The binder covers a surface made of short strands, their adjoining loops and a helix on an ArnR1-like winged helix-turn-helix domain-containing protein from Methanomicrobiales. Small nonpolar side chains lie there among charged ones. The binder is a 116-residue nanobody, numbered sequentially rather than by an antibody scheme. All structures and binding effects described here are computed, and none has been measured.

Target sequence: MSGRRTAFEIYWEILVFCRTPQSFTAIINRCDLNSKTGQEYLRFLVEKGYIVEVAEGDRIRYVATERAGEYTALFSSLYRKLFDAPPRFKL

Starting binder: QVQLQESGGGLVQPGGSLRLSCAASGDINEYDTMGWYRQSPGKQRELVATISSNGRTLHVYSVKGRFTISRENAKNAWYLQMNSLKPEDTGVYYCHAQDRSDVESWGQGTQVTVSS

Structure prediction before any mutation:
Amino acid sequence: MSGRRTAFEIYWEILVFCRTPQSFTAIINRCDLNSKTGQEYLRFLVEKGYIVEVAEGDRIRYVATERAGEYTALFSSLYRKLFDAPPRFKL
Amino acid sequence: QVQLQESGGGLVQPGGSLRLSCAASGDINEYDTMGWYRQSPGKQRELVATISSNGRTLHVYSVKGRFTISRENAKNAWYLQMNSLKPEDTGVYYCHAQDRSDVESWGQGTQVTVSS
């Protein structure tokens, strides 16, 4: 727990960061993920409708959806009840 | 609070075109992001396209090459040109804006129906 994030904390970090459009590289750097792990998390979030892929010209960007807002609100509430503090980015 | 009003929706055959307009009561130069969302029956509202204050545009891949977002500061408005319309594009289209303080504004929605 103290040294490693759960998957739910990593989802929270990605979804908060992607409130503005982000590249894949920016996401893995901000959320401290390797390329393989980052692809797996993003694939899951896209499949579940929490992230949408958008085109900026020929470039791919990732943007959190309205459904992501429901997740981050619920997660933050639960996190505060358990830890008496808001969730925070690792980095 | 800024009010947004959509216009230009309607019934069109597959392959047809429509142009949606969003008129804002406030100064659109104060928005960071202006956009369009759509909602099909029984589904969640989804992003279609955005245009930022610096003119950068984003489109979801399902509409890339068919839809074009644009803005016209002189008319205090932004637009969605929809070409090559498909039945899957049917839904209520909402304009949306977010200012520098992250305050969001939504229009009332305009119906777009693509049916033969």

Residues belong to the binder unless marked as the target's. Initially, CDR2 and the framework hold the interface. L58 rests on target P21, V54 and E56, while H59 forms a backbone-to-backbone hydrogen bond with target A55. Y61 lies along target E53, V54 and A55, and K64 touches target A55 and hydrogen-bonds to the backbone of target G57. Q44 meets target R67, and R45 forms a salt bridge with target E66.

The first candidate, L58A+Q98M, is computed to be strongly favorable. Alanine keeps only the contact with target V54, while in CDR3 methionine leans on target R19, where glutamine had no steady partner. L47 now reaches target V63, and D102 gains a salt bridge with target R19. A smaller residue 58 may let the binder settle, and methionine suits arginine's nonpolar stem, but their contributions cannot be separated. This becomes the running best.

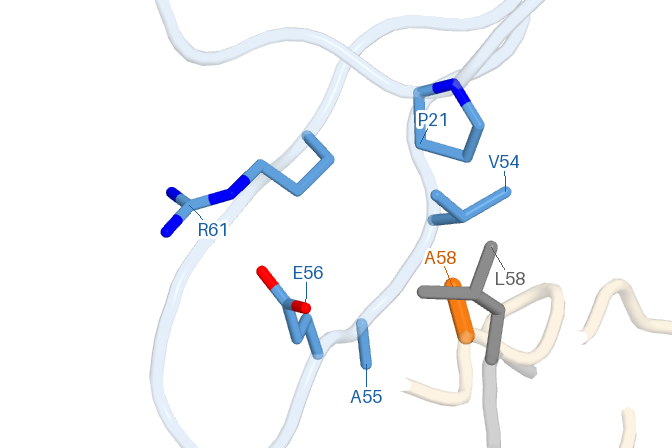
L58A beside target P21, V54, A55, E56 and R61, with the old side chain gray, the new one orange and target residues blue. Each close-up shows one of several predicted models, with close polar atoms joined by dashes; the discussion ignores those that don't recur across predictions.

R56K+A58Y is expected to reduce affinity sharply. The binder docks differently: lysine loses arginine's contact with target E56, and residue 58 moves from target V54 to target V52. The ring may be too large for alanine's place.

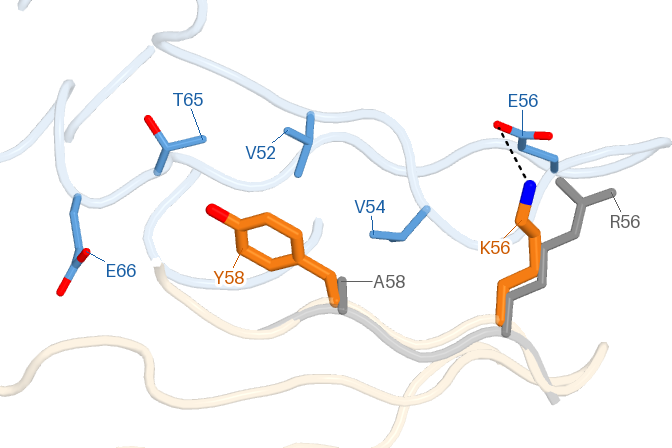
A58Y and R56K with target V52, V54, E56, T65 and E66, the old binder laid onto the new pose.

R56N+A58V is expected to hurt badly. The pose shifts, with asparagine grazing target A55 instead of resting on target E56. Residue 58 again moves to target V52, hinting that even valine crowds the original site.

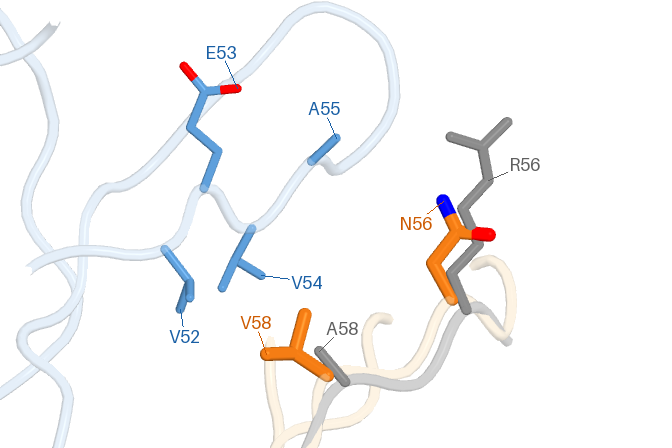
A58V and R56N with target V52, E53, V54 and A55, the old binder laid onto the new pose.

T33S+T50G is computed to be highly unfavorable. The threonines, in CDR1 and CDR2, only brush target T20 and P21 respectively, yet the variant has no reliable docking. Such light contacts do not explain the loss; these residues may support the binder's own shape.

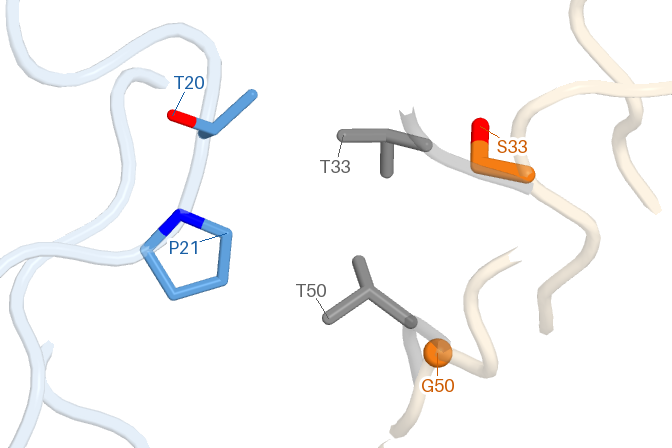
T33S and T50G near target T20 and P21.

For T57S+A58M, the change is expected to reduce affinity. Serine skims target A55 and E56 as threonine did, while methionine extends beyond target V54 to target P21, E56 and R61. Y61 gains target I60, but M98 and D102 both leave target R19, and R56 approaches the like-charged target R61. Extra contact in CDR2 seems to cost CDR3 its hold.

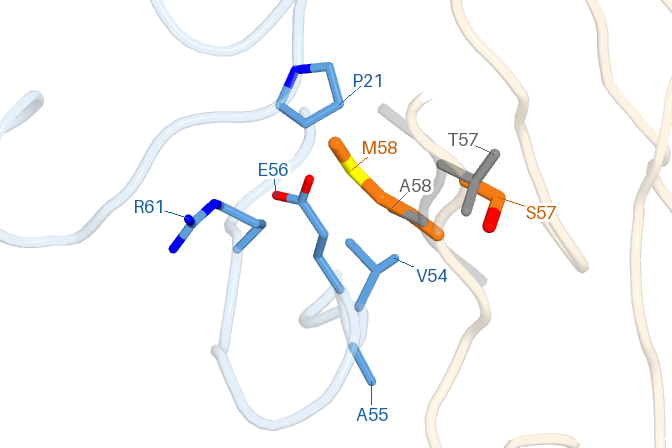
A58M and T57S with target P21, V54, A55, E56 and R61.

T57L+D102E is expected to hurt considerably. Leucine adds only a faint touch on target G57, and glutamate keeps aspartate's salt bridge with target R19. The contacts leave this outcome unexplained.

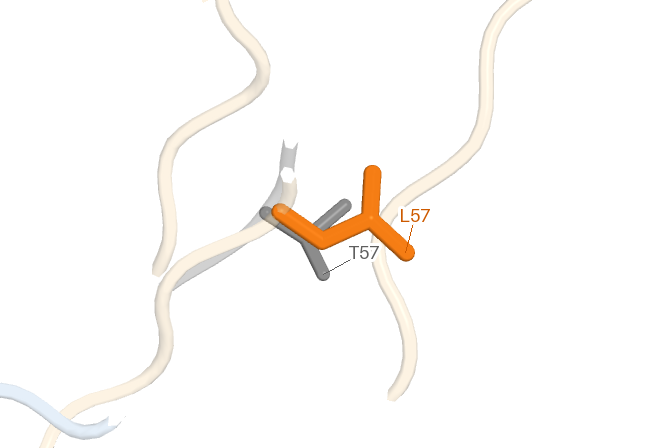
T57L, with no target residue close enough to draw.

The pair A58M+D102R is computed to be unfavorable. Methionine again spreads onto target P21 and E56, and R56 again nears target R61. Arginine cannot replace aspartate's salt bridge with the positive target R19, and the contacts of M98 with target R19 and L47 with target V63 disappear. Both methionine candidates thus loosen CDR3, whether or not residue 102 changes.

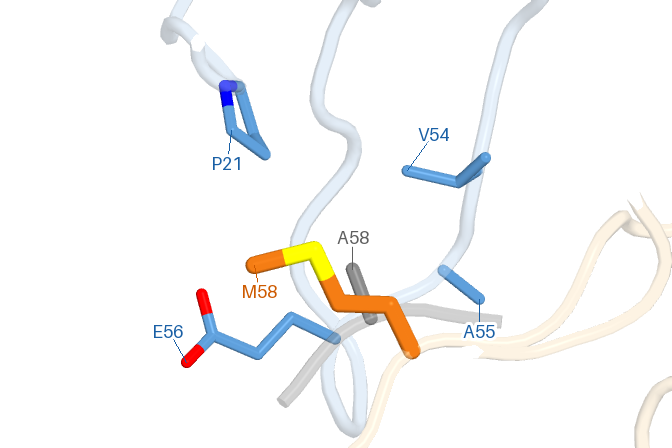
A58M with target P21, V54, A55 and E56.

T57Y+H59W is expected to reduce affinity greatly. Two large rings replace a lightly touching threonine and the histidine whose backbone bonds to target A55. No dependable pose emerges, so crowding is only a guess.

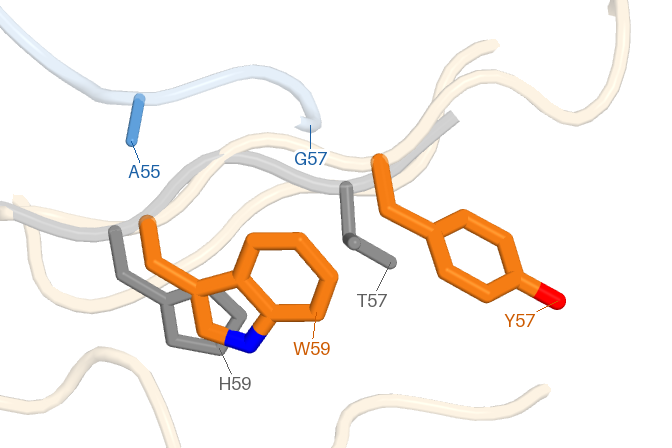
H59W and T57Y near target A55 and G57.

T57P+A58Y is computed to be very unfavorable, and its placement on the target is uncertain. Proline restricts the backbone and removes an amide hydrogen, which could distort this stretch of CDR2. Tyrosine again adds bulk where alanine met target V54.

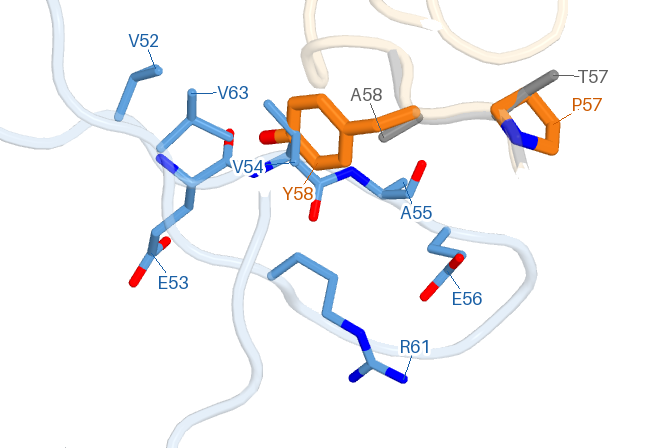
A58Y and T57P laid onto the earlier pose, with the target's V52–E56 stretch, R61 and V63.

With T57R+H59W, the mutations are expected to hurt severely. Tryptophan preserves the backbone bond to target A55, and arginine merely grazes target A55, E56 and G57, forming no salt bridge. The contacts reveal no cause, though keeping that backbone bond is evidently not enough.

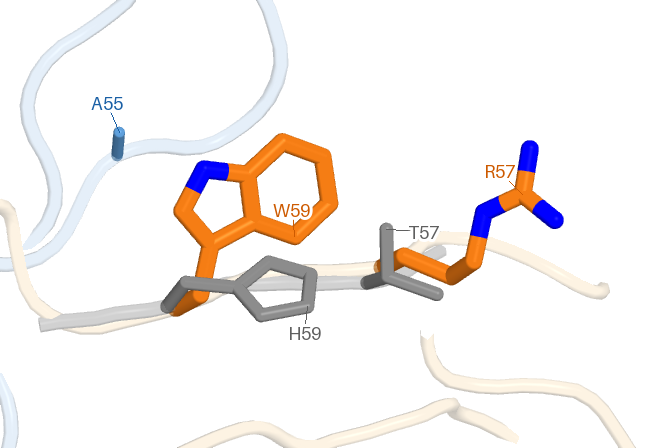
H59W and T57R near target A55.

R56Q+A58T is computed to be strongly unfavorable. Glutamine stays against target E56 but lacks arginine's complementary charge. Threonine adds target P21 to the contact with target V54, possibly forcing a branched, polar group into a tight nonpolar spot.

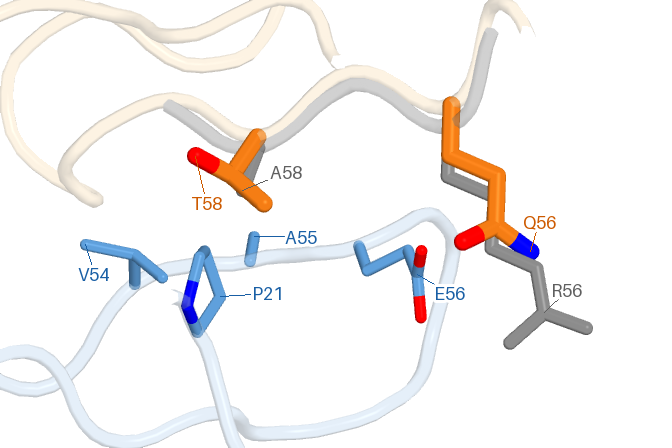
A58T and R56Q with target P21, V54, A55 and E56.

A58Y+E104D is expected to reduce affinity markedly, and the complex cannot be placed with confidence. E104, in CDR3, had no steady target contact to lose. Suspicion therefore falls on tyrosine, which now appears in heavy losses with three different partners.

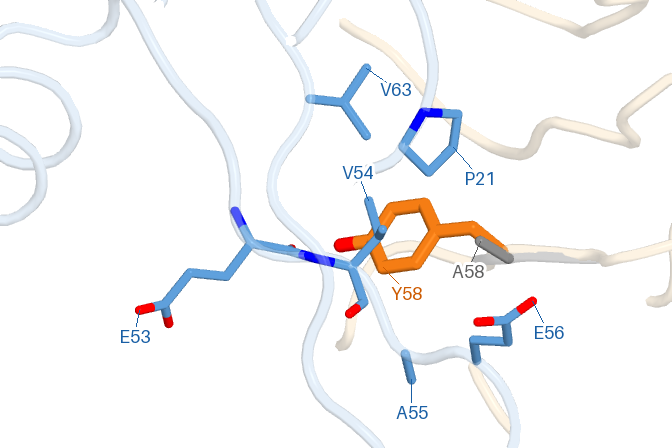
A58Y laid onto the earlier pose, with target P21, E53, V54, A55, E56 and V63.

R56K+T57S is computed to be roughly neutral, so the running best stands. Lysine keeps a positive charge against target E56, and serine remains peripheral. T50 gains firmer contact with target P21, and A58 reaches target E56. Since both mutations are tolerated here, their earlier losses probably trace to position 58.

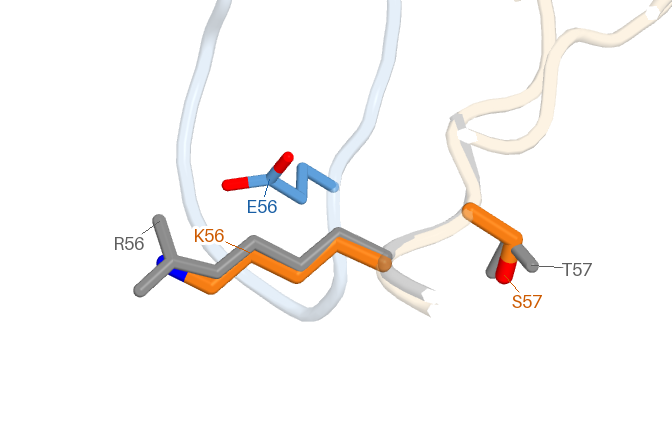
T57S and R56K near target E56.

R56W+A58I is expected to hurt substantially, and yields no trustworthy pose. Tryptophan removes the charge beside target E56, while isoleucine puts branched bulk where alanine met target V54. Either could be responsible.

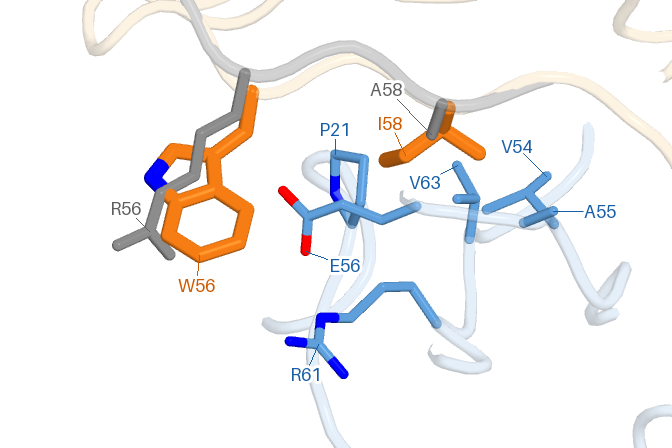
A58I and R56W laid onto the earlier pose, with target P21, V54, A55, E56, R61 and V63.

R56N+T57N is expected to leave affinity about unchanged and is not carried forward. N56 only brushes target E56, N57 stays as peripheral as threonine, and A58 gains contact with target E56. A positive charge at 56 thus seems dispensable, which points to valine in the earlier R56N+A58V loss.

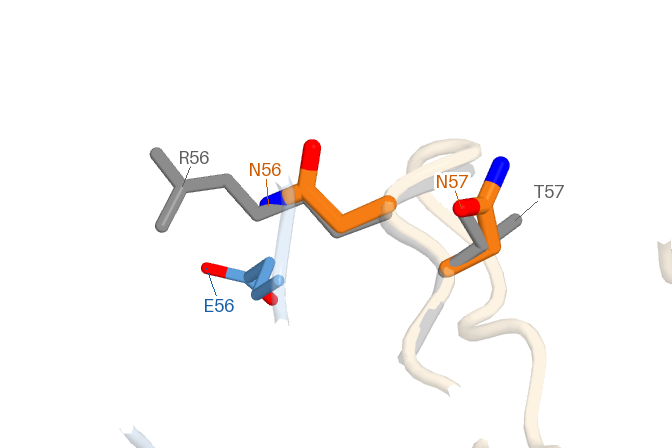
T57N and R56N near target E56.

T50N+A58V is computed to be highly unfavorable. Asparagine skims target P21 as threonine did, and valine now touches target P21, V54, A55 and E56. T33 settles on target T20 and K64 gains a salt bridge with target D58, although R56 nears the positive target R61. More contacts need not mean a better fit, and valine may again be crowding its site.

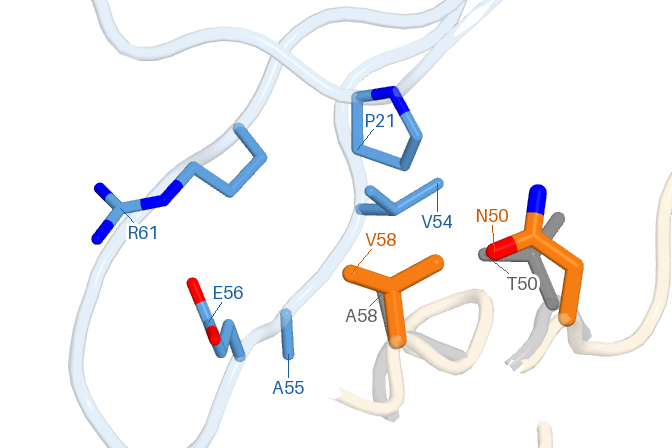
A58V and T50N with target P21, V54, A55, E56 and R61.

T50E+R56K is expected to reduce affinity steeply, with no well-defined docking. Because lysine at 56 is tolerated elsewhere, glutamate is the likelier cause. It would bring a charge beside the nonpolar ring of target P21, which cannot compensate for the water it sheds.

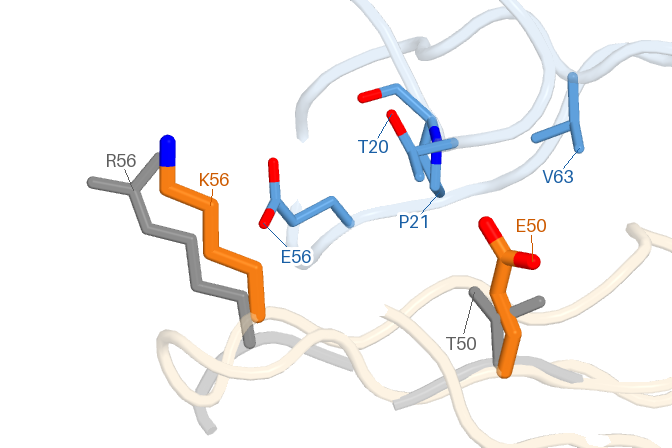
R56K and T50E laid onto the earlier pose, with target T20, P21, E56 and V63.

T57A+D102T is expected to help. Alanine grazes target A55 and E56 as before, and T102 gives up the salt bridge for a light touch on target R19. T50 firms up against target P21 and A58 reaches target E56, but those gains also appear in a neutral candidate, so they do not fully explain the result. An exposed salt bridge may be worth little in water. Both mutations enter the running best, with neither separately credited.

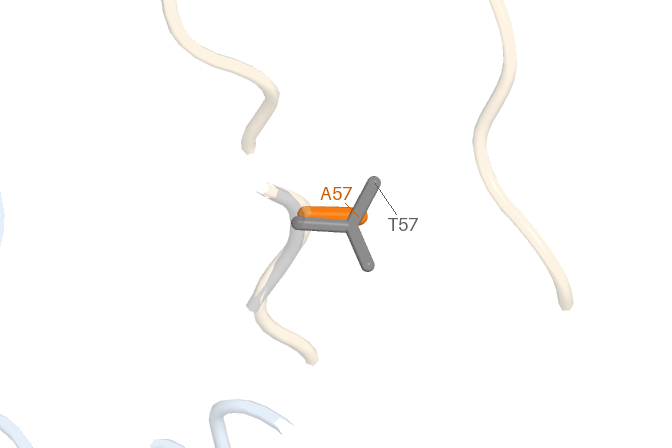
T57A, with no target residue close enough to draw.

The best design overall is therefore L58A+Q98M+T57A+D102T. It has a confidently modelled interface and is computed to be far more favorable than the start.

Final binder: QVQLQESGGGLVQPGGSLRLSCAASGDINEYDTMGWYRQSPGKQRELVATISSNGRAAHVYSVKGRFTISRENAKNAWYLQMNSLKPEDTGVYYCHAMDRSTVESWGQGTQVTVSS

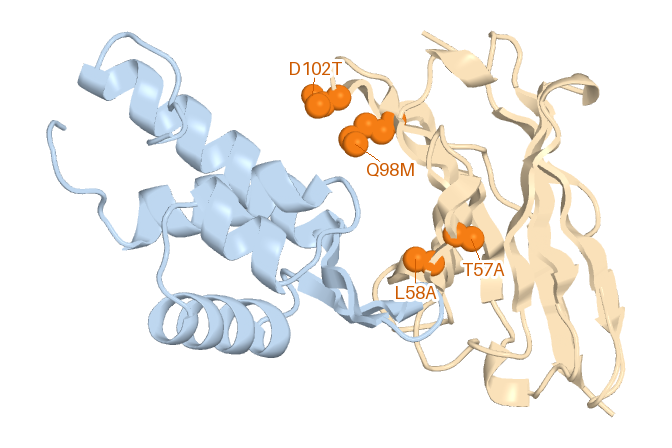
The whole final complex, with the target pale blue, the binder pale orange and side chains that differ from the start as orange spheres.

For this target, the predictions favor a binder lying closely along the strand that carries target E53, V54 and A55. H59 supplies the backbone bond, Y61 an aromatic face, and K64 a hydrogen bond to target G57. Around them, R45 pairs with target E66, L47 covers target V63, T50 meets target P21 and M98 rests on target R19. Several of these positions were never varied, so their support comes only from the modelled contacts.

The clearest preference is for alanine at 58, against target V54 and E56: every candidate that enlarges it is computed to be unfavorable. Position 57 accepts small or modest side chains such as alanine, serine and asparagine. R56 forms a salt bridge with target E56 in the final model but also sits near target R61, and lysine or asparagine appears acceptable there. Position 102 needs no negative charge. The predictions argue against bulk or proline at 57, tryptophan at 59 and replacing T50, though each was tried only alongside another mutation.